Shaping a nanobody against a bacterial conserved domain protein

A glutamate projects from a helix of the target, a bacterial conserved domain protein, and hydrogen-bonds to the backbone of a nanobody's CDR2 loop. All structures and binding effects described here are computed rather than measured.

The target sequence is: MLLKDNQELQLIKNSIIEGMLDYIVNDDNPAYTKADVEEFDRILEEHLLALSKTENKNSAMKCVKMTVIKLNQLNQKAGEELIETDQREGICEYIIKAGVLLGFNNENEDITEEWREW

The starting nanobody is: QVKLEESGGGLVQAGGSLRLSCAASERSPGFTAMAWFRQAPGAEREFVAVILRLTGSAYYADSVKGRFTISRDNAKVTVYLQMNNLKREDTAVYFCAVMVTHSFRPLSEDFDYWGQGTQVTVSS

Here is the predicted structure of the unmutated complex.
């Protein structure tokens, strides 16, 4: 089974996206745009592709670092308003679960904490 | 307050099909997901399927994948559960639920409004 086809990962990502889109639709002057949400989606999907090509924990952690840094940059572009508490929790679960599915980490490891700025 | 009304339950032989419906009595622009849960006698309520409002994406418990399909009516706040190839272990009261807050997991505590339930009984 490919990571991109894992229902639980897709549910996590699309639930975050659902909230971002709902915010944009209901806010008179939203802090970020649908294009930002599309970039968020792309970053998480590219993470799954890159992680699937890794063969050990060291290279898997480099993928995690890169993804977190991209998310730092996207959030900064959005005035620090794209990733709030609910999004942070979902993103961390997504990244952690992808690593668990490939056998690189366990569920209790917050492998994103070192690099995330959100 | 949203009130949810399930229909379509009943008695069916194993291998048969049923279609459940859930209609909301009021439209709520704030809901994010609609779902089905079920509870067999003496068991805890368990997740069956969920559909997201804006993306339309659907997700299923492993026990029903490939047999059940959740869908919604574009014109109404109505959700359906098509249940095919029913098994004895599918016997339960099926509940419709609506989430108005965002959650990344289909946990029962994340759903804000619940229907009364409709009985599905699968006979051998």
């Amino acid at each position: 089974m490919l990571l991109k086809d894992n229902q639980e990962l897709q549910l996590i990502k699309n639930s975050i996206i659902e909230g971002m889109l709902d915010y944009i639709v209901n806010d008179d002057n939203p802090a970020y745009t649908k294009a930002d949400v599309e970039e968020f989606d792309r970053i998480l999907e590219e993470h799954l592709l890159a992680l699937s090509k890794t063969e050990n924990k060291n290279s898997a952690m480099k993928c995690v670092k890169m993804t977190v840094i991209k998310l730092n940059q996207l959030n900064q572009k959005a005035g620090e308003e794209l990733i709030e508490t609910d999004q942070r929790e979902g993103i961390c679960e997504y990244i952690i679960k992808a690593g668990v599915l490939l056998g690189f980490n366990n569920e209790n490891e917050d492998i994103t904490e070192e690099w995330r700025e959100w | 307050q949203v009130k949810l009304e399930e229909s379509g339950g009943g008695l069916v032989q194993a291998g048969g099909s049923l279609r459940l419906s859930c209609a909301a009595s009021e439209r709520s622009p704030g809901f994010t997901a609609m779902a089905w849960f079920r509870q067999a006698p003496g068991a805890e309520r368990e997740f069956v399927a969920v559909i997201l409002r804006l993306t339309g994406s659907a997700y299923y418990a492993d026990s029903v994948k490939g047999r059940f399909t959740i869908s919604r009516d574009n014109a109404k706040v109505t959700v359906y559960l098509q249940m095919n190839n029913l098994k004895r272990e599918d016997t339960a009261v099926y509940f419709c639920a609506v989430m108005v807050t965002h959650s990344f997991r289909p946990l029962s505590e994340d759903f804000d409004y619940w229907g009364q339930g409709t009985q599905v009984t699968v006979s051998s």

Numbering runs sequentially along each chain, not by an antibody scheme. The glutamate is target E18, on a helix that also presents L11, N14, L21 and D22. The binder's CDR3 reaches a second helical stretch, around target D86 to E93. Each mutant makes its swaps in the running best, initially the starting nanobody.

The first mutant is T32K in CDR1, where threonine only grazes target E18. In simulations of the complex, it is predicted to bind about as favorably as the running best, and is not kept. The lysine forms a salt bridge with target D22, but binder H102 trades its packing on E18, G19 and D22 for D86, which may cancel the gain.

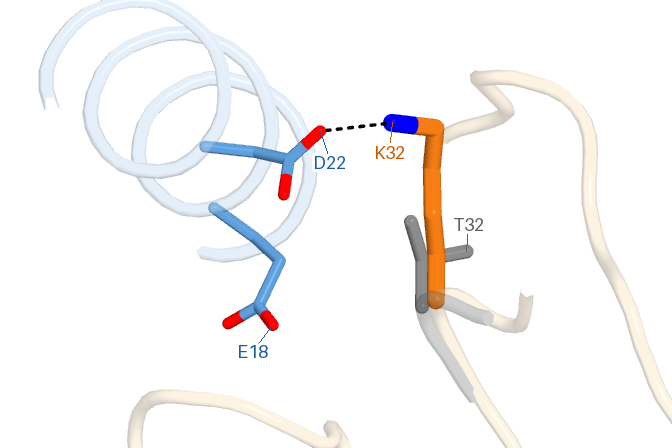
T32K beside target E18 and D22, with the old side chain gray, the new one orange and target residues blue. Each close-up shows one of several predicted models, with close polar atoms joined by dashes; the text counts only contacts that most of the models share.

L54G/S103N alters a CDR2 leucine lying against target E18, L21 and D22 and a CDR3 serine whose backbone hydrogen-bonds to target S15. This binder is predicted to engage the target less tightly than the running best does. No reliable pose emerges, and neither swap can be blamed alone.

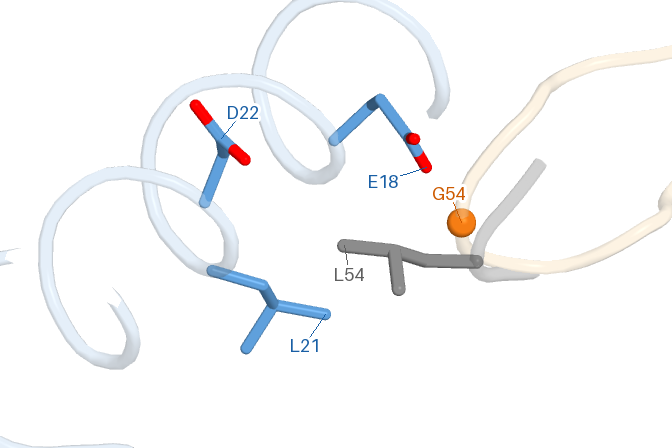
L54G beside target E18, L21 and D22.

Y59E replaces a CDR2 tyrosine that rests on target Q10 and L11 and hydrogen-bonds to N14 and the Q10 backbone. Its modelled binding underperforms the running best. The pose is uncertain, but a charged glutamate plausibly covers L11 less well than a ring.

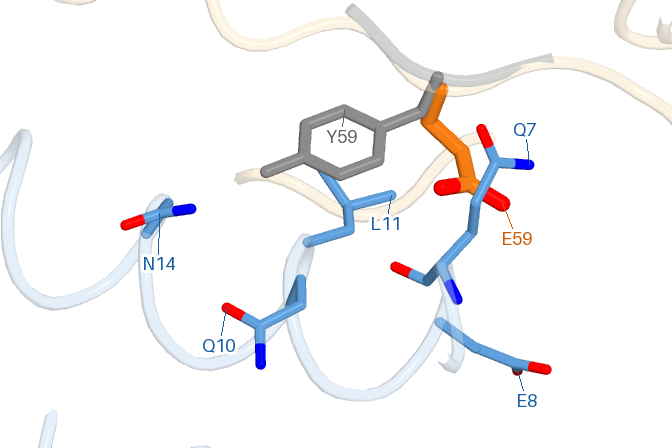
Y59E, laid onto the earlier pose, near target Q10, L11 and N14.

L52A shortens a CDR2 leucine that touches target L11 and N14. After this swap, the binder is expected to bind more loosely. It cannot be placed with confidence, though alanine may leave a gap against the helix.

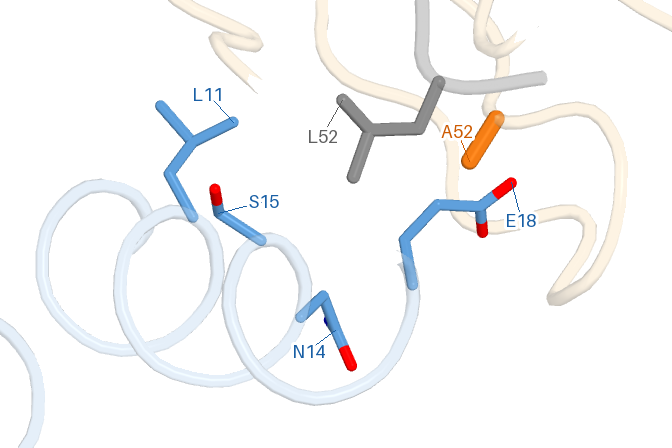
L52A near target L11, N14, S15 and E18.

G30S/L54Y changes a CDR1 glycine with no lasting target contact and the leucine over target E18, L21 and D22. The pair is computed to help binding, and this mutant becomes the running best. Binder S30 hydrogen-bonds to target D22 and N26, while Y54 keeps the leucine's contacts and adds a hydrogen bond to D22. Binder L52 and T55 also settle against E18. Either new hydroxyl could contribute, since both suit an acidic partner.

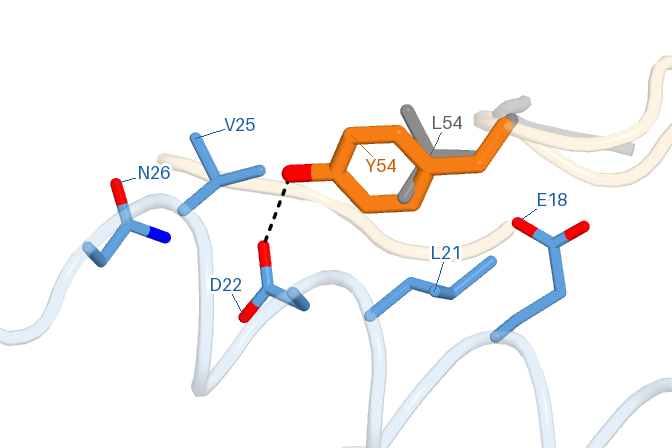
L54Y beside target E18, L21, D22, V25 and N26.

R105M removes a CDR3 arginine that forms a salt bridge with target E93. The mutant is predicted to bind far less avidly than the running best. No dependable pose results, and the likely cost is the charge pairing, which neutral methionine cannot supply.

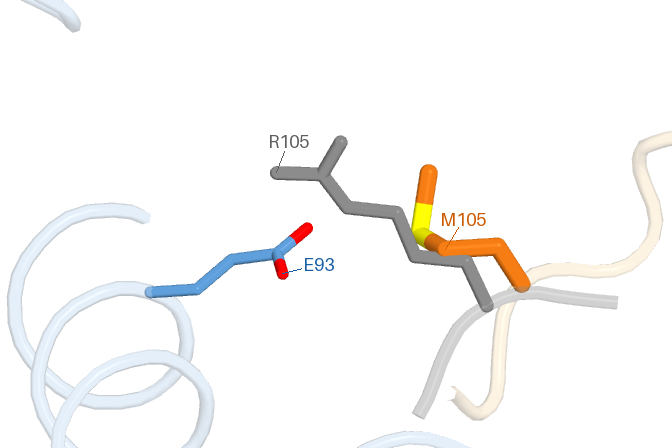
R105M, laid onto the earlier pose, beside target E93.

P106V replaces a CDR3 proline that leans on target L11. In simulations, this mutant is predicted to bind more favorably than the running best and takes its place. Valine touches the same leucine, while binder S30 loses its bond to D22 and T55 its packing on E18, so the contacts do not explain the gain.

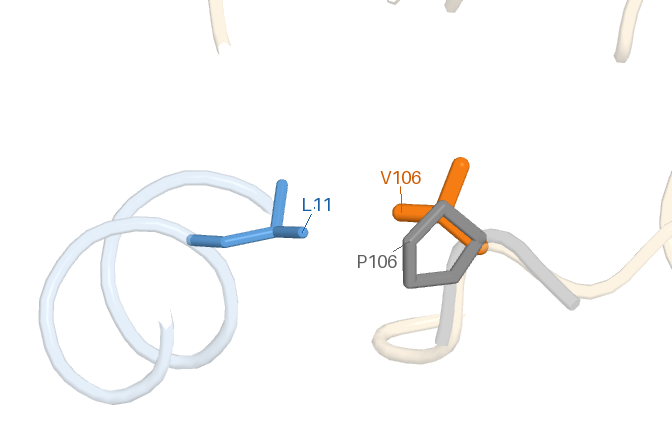
P106V beside target L11.

F104W enlarges a CDR3 ring seated among target I12, E89, G90 and E93. The binder bearing it is predicted to engage the target more tightly, and the swap is carried forward. Tryptophan keeps those neighbors and reaches target D86, probably filling the space between the helices more fully. Binder S30 regains its bond to D22, and H102 packs against E18.

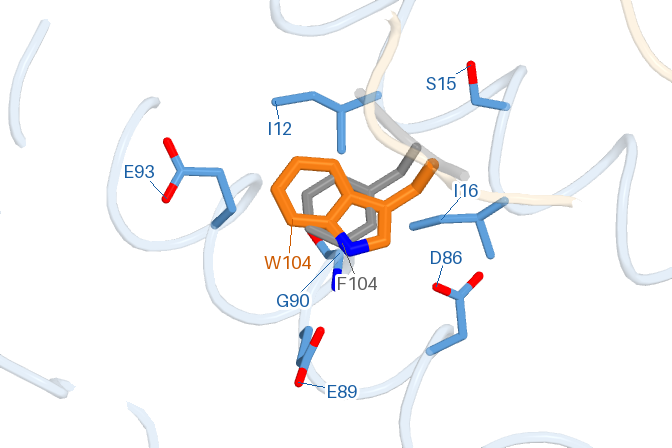
F104W among target I12, D86, E89, G90 and E93.

L52T alters the leucine that now lies against target N14 and E18. Its computed binding falls far below that of the running best. The pose is unresolved, but threonine, like alanine, may be too short to fill the site.

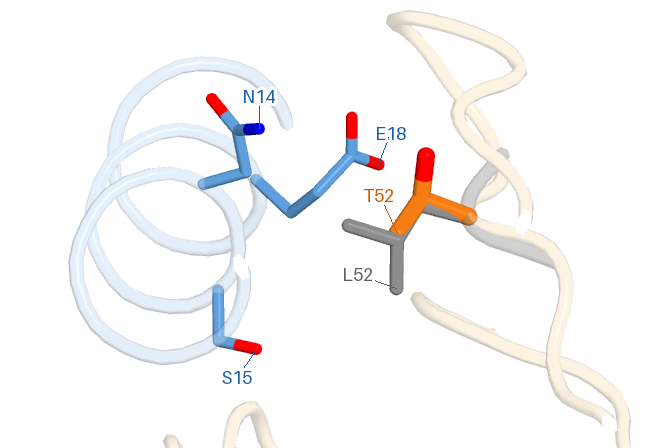
L52T near target N14, S15 and E18.

L52E puts an acid in place of that same leucine. After this swap, the binder is expected to bind far more loosely. Again no pose is trustworthy, though glutamate would give up nonpolar packing and could repel target E18.

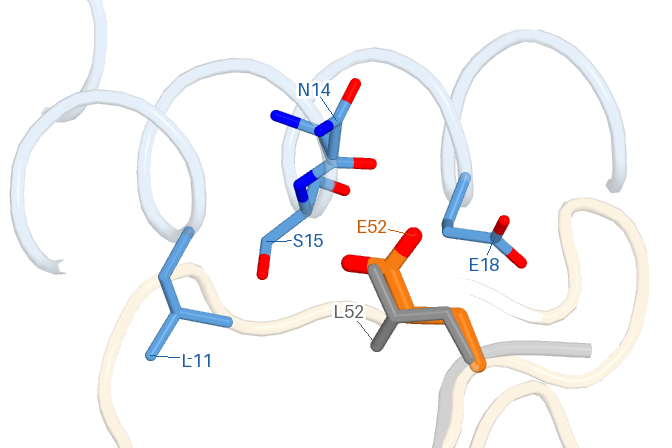
L52E, laid onto the earlier pose, near target L11, N14, S15 and E18.

T55S takes a methyl group from a CDR2 threonine that hydrogen-bonds to target E18 through both backbone and side chain. The swap is computed to hurt binding greatly. Serine preserves those bonds, but binder H102 loses its packing on E18 and W104 its packing on D86. The methyl may help seat the binder in a way the hydroxyl alone cannot.

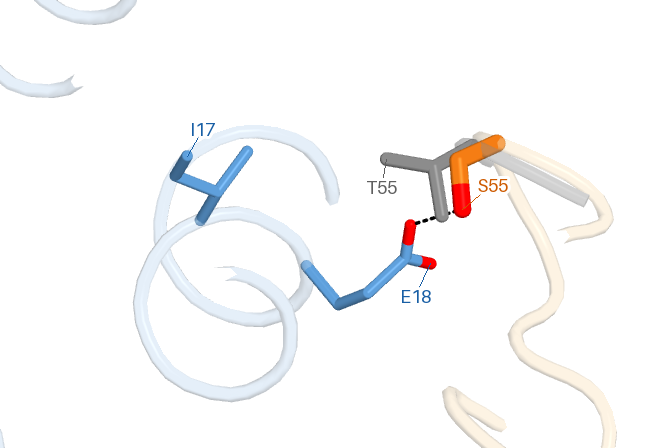
T55S beside target I17 and E18.

S30E/R53N changes the serine bonded to target D22 and a CDR2 arginine whose backbone bonds to target E18. The mutant is predicted to bind far less avidly than the running best. It has no reliable pose. Adding an acid while removing a base probably suits this acidic surface poorly, though the two effects cannot be separated.

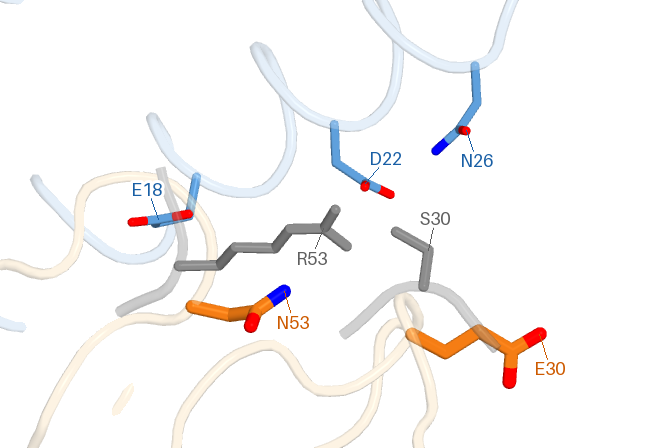
S30E/R53N near target E18, D22 and N26.

T55L exchanges the threonine bonded to target E18 for a larger, nonpolar residue. In simulations, this mutant is predicted to bind far more favorably and becomes the running best. Leucine gives up the side-chain hydrogen bond, keeps the backbone one, and lies against target N14, I17 and L21. Elsewhere, binder T32 meets E18, H102 bonds to the G19 backbone, and the W104 backbone bonds to D86. Together with T55S, this suggests that nonpolar bulk matters more here than a hydroxyl.

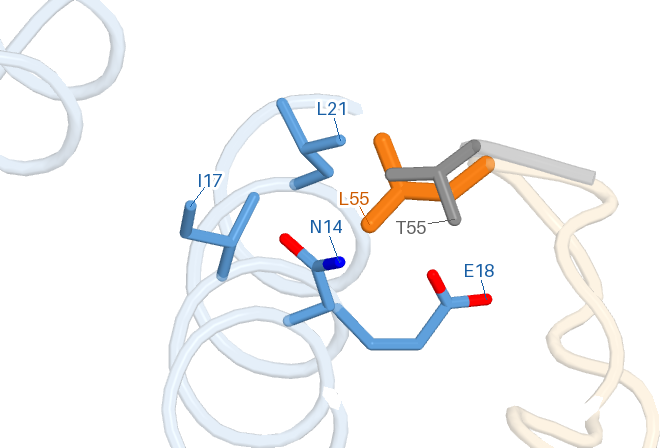
T55L among target N14, I17, E18 and L21.

Y59N replaces the tyrosine that now spans target Q7, Q10 and L11 and bonds to N14. This binder is predicted to engage the target less tightly than the running best does. Asparagine bonds to Q7 and still touches L11, but the N14 bond disappears, as does the backbone bond from binder framework residue Y60 to Q7. As with glutamate, the ring's reach seems to be missed.

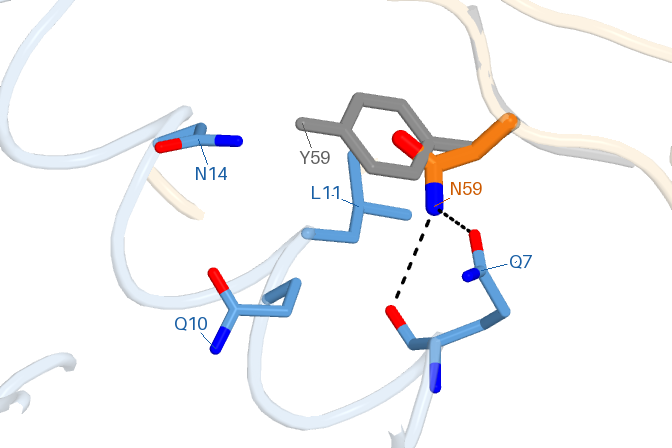
Y59N near target Q7, Q10, L11 and N14.

S103H/V106E alters a serine that just brushes target S15 and D86, and the valine on target L11. Its modelled binding underperforms the running best by a wide margin. H103 gains a hydrogen bond and packing with D86, but E106 finds no steady partner, and binder H102 and Y59 lose contacts. Uncovering L11 is a plausible cost, although neither swap is tested alone.

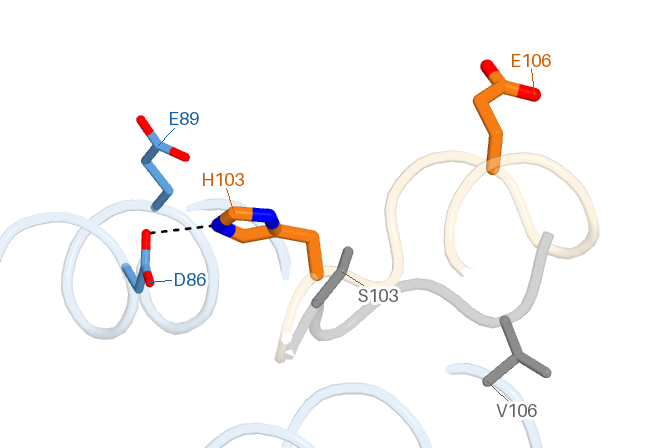
S103H/V106E near target D86 and E89, with the old binder laid onto the new pose.

Y54L restores leucine where tyrosine covers target E18, L21, D22 and V25 and bonds to D22. After this swap, the binder is expected to bind about as before, so tyrosine stays. Leucine loses V25 and the D22 bond but retains the rest, and binder L55 gains packing on E18. The tyrosine hydroxyl appears dispensable, at least in this background.

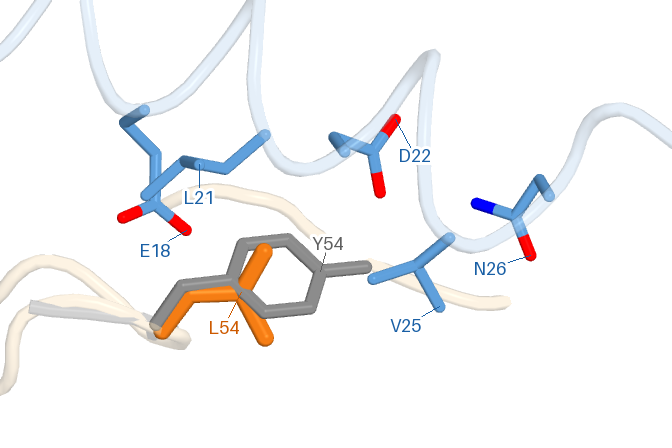
Y54L beside target E18, L21, D22, V25 and N26.

V100R/S103T changes a CDR3 valine with no stable target contact and the serine skimming target S15 and D86. The pair is computed to hurt binding. Neither new residue gains a partner, while binder H102 loses its bond to the G19 backbone and L55 gains packing on E18. These small shifts offer no clear explanation.

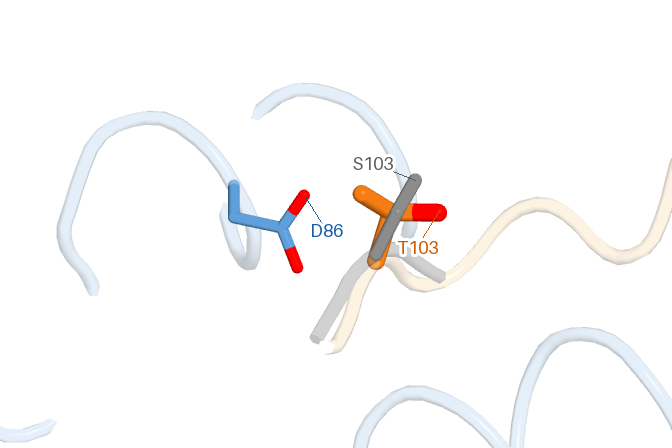
S103T beside target D86.

R53Y replaces the arginine that holds target E18 through its backbone. The mutant is predicted to bind less avidly than the running best. The backbone bond survives and binder H102 gains a bond to D86, but T32 leaves E18 and W104 loses its backbone bond to D86. Arginine's charge may help near this acidic helix, which would also fit S30E/R53N.

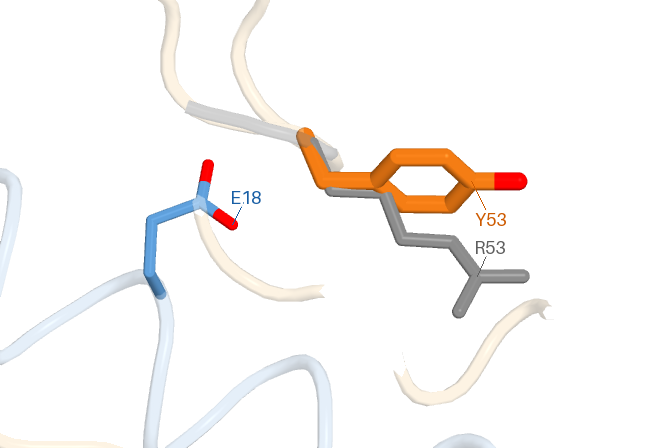
R53Y beside target E18.

The overall best design carries G30S/L54Y/T55L/F104W/P106V. It has a confidently modelled interface and is predicted to bind far better than the starting nanobody.

Its sequence is: QVKLEESGGGLVQAGGSLRLSCAASERSPSFTAMAWFRQAPGAEREFVAVILRYLGSAYYADSVKGRFTISRDNAKVTVYLQMNNLKREDTAVYFCAVMVTHSWRVLSEDFDYWGQGTQVTVSS

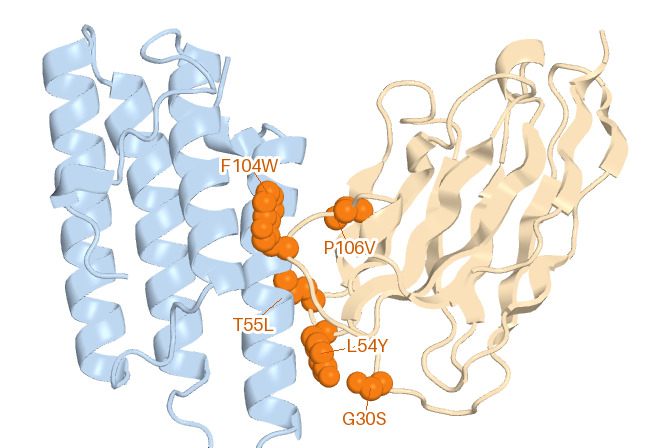
The final complex, with the target pale blue, the binder pale orange and side chains that differ from the start as orange spheres.

For this target, the predictions favor a binder whose backbone at positions 53 to 55 grips target E18, with substantial nonpolar side chains around it: leucine at 52 and 55, and tyrosine or leucine at 54. Along the same helix, they favor tyrosine at binder position 59 and valine at 106 over target L11. In CDR3, H102 lies against target E18 and G19, and tryptophan is preferred at 104, spanning target I12 and the second helix.

They also favor keeping the binder's arginines at 53 and 105, probably to complement the acidic surface, although R105, like S30, shows no steady contact in the final model. The changes they disfavor are smaller or more polar side chains at 52, 55 and 59, the loss of those positive charges, and new glutamates at the interface.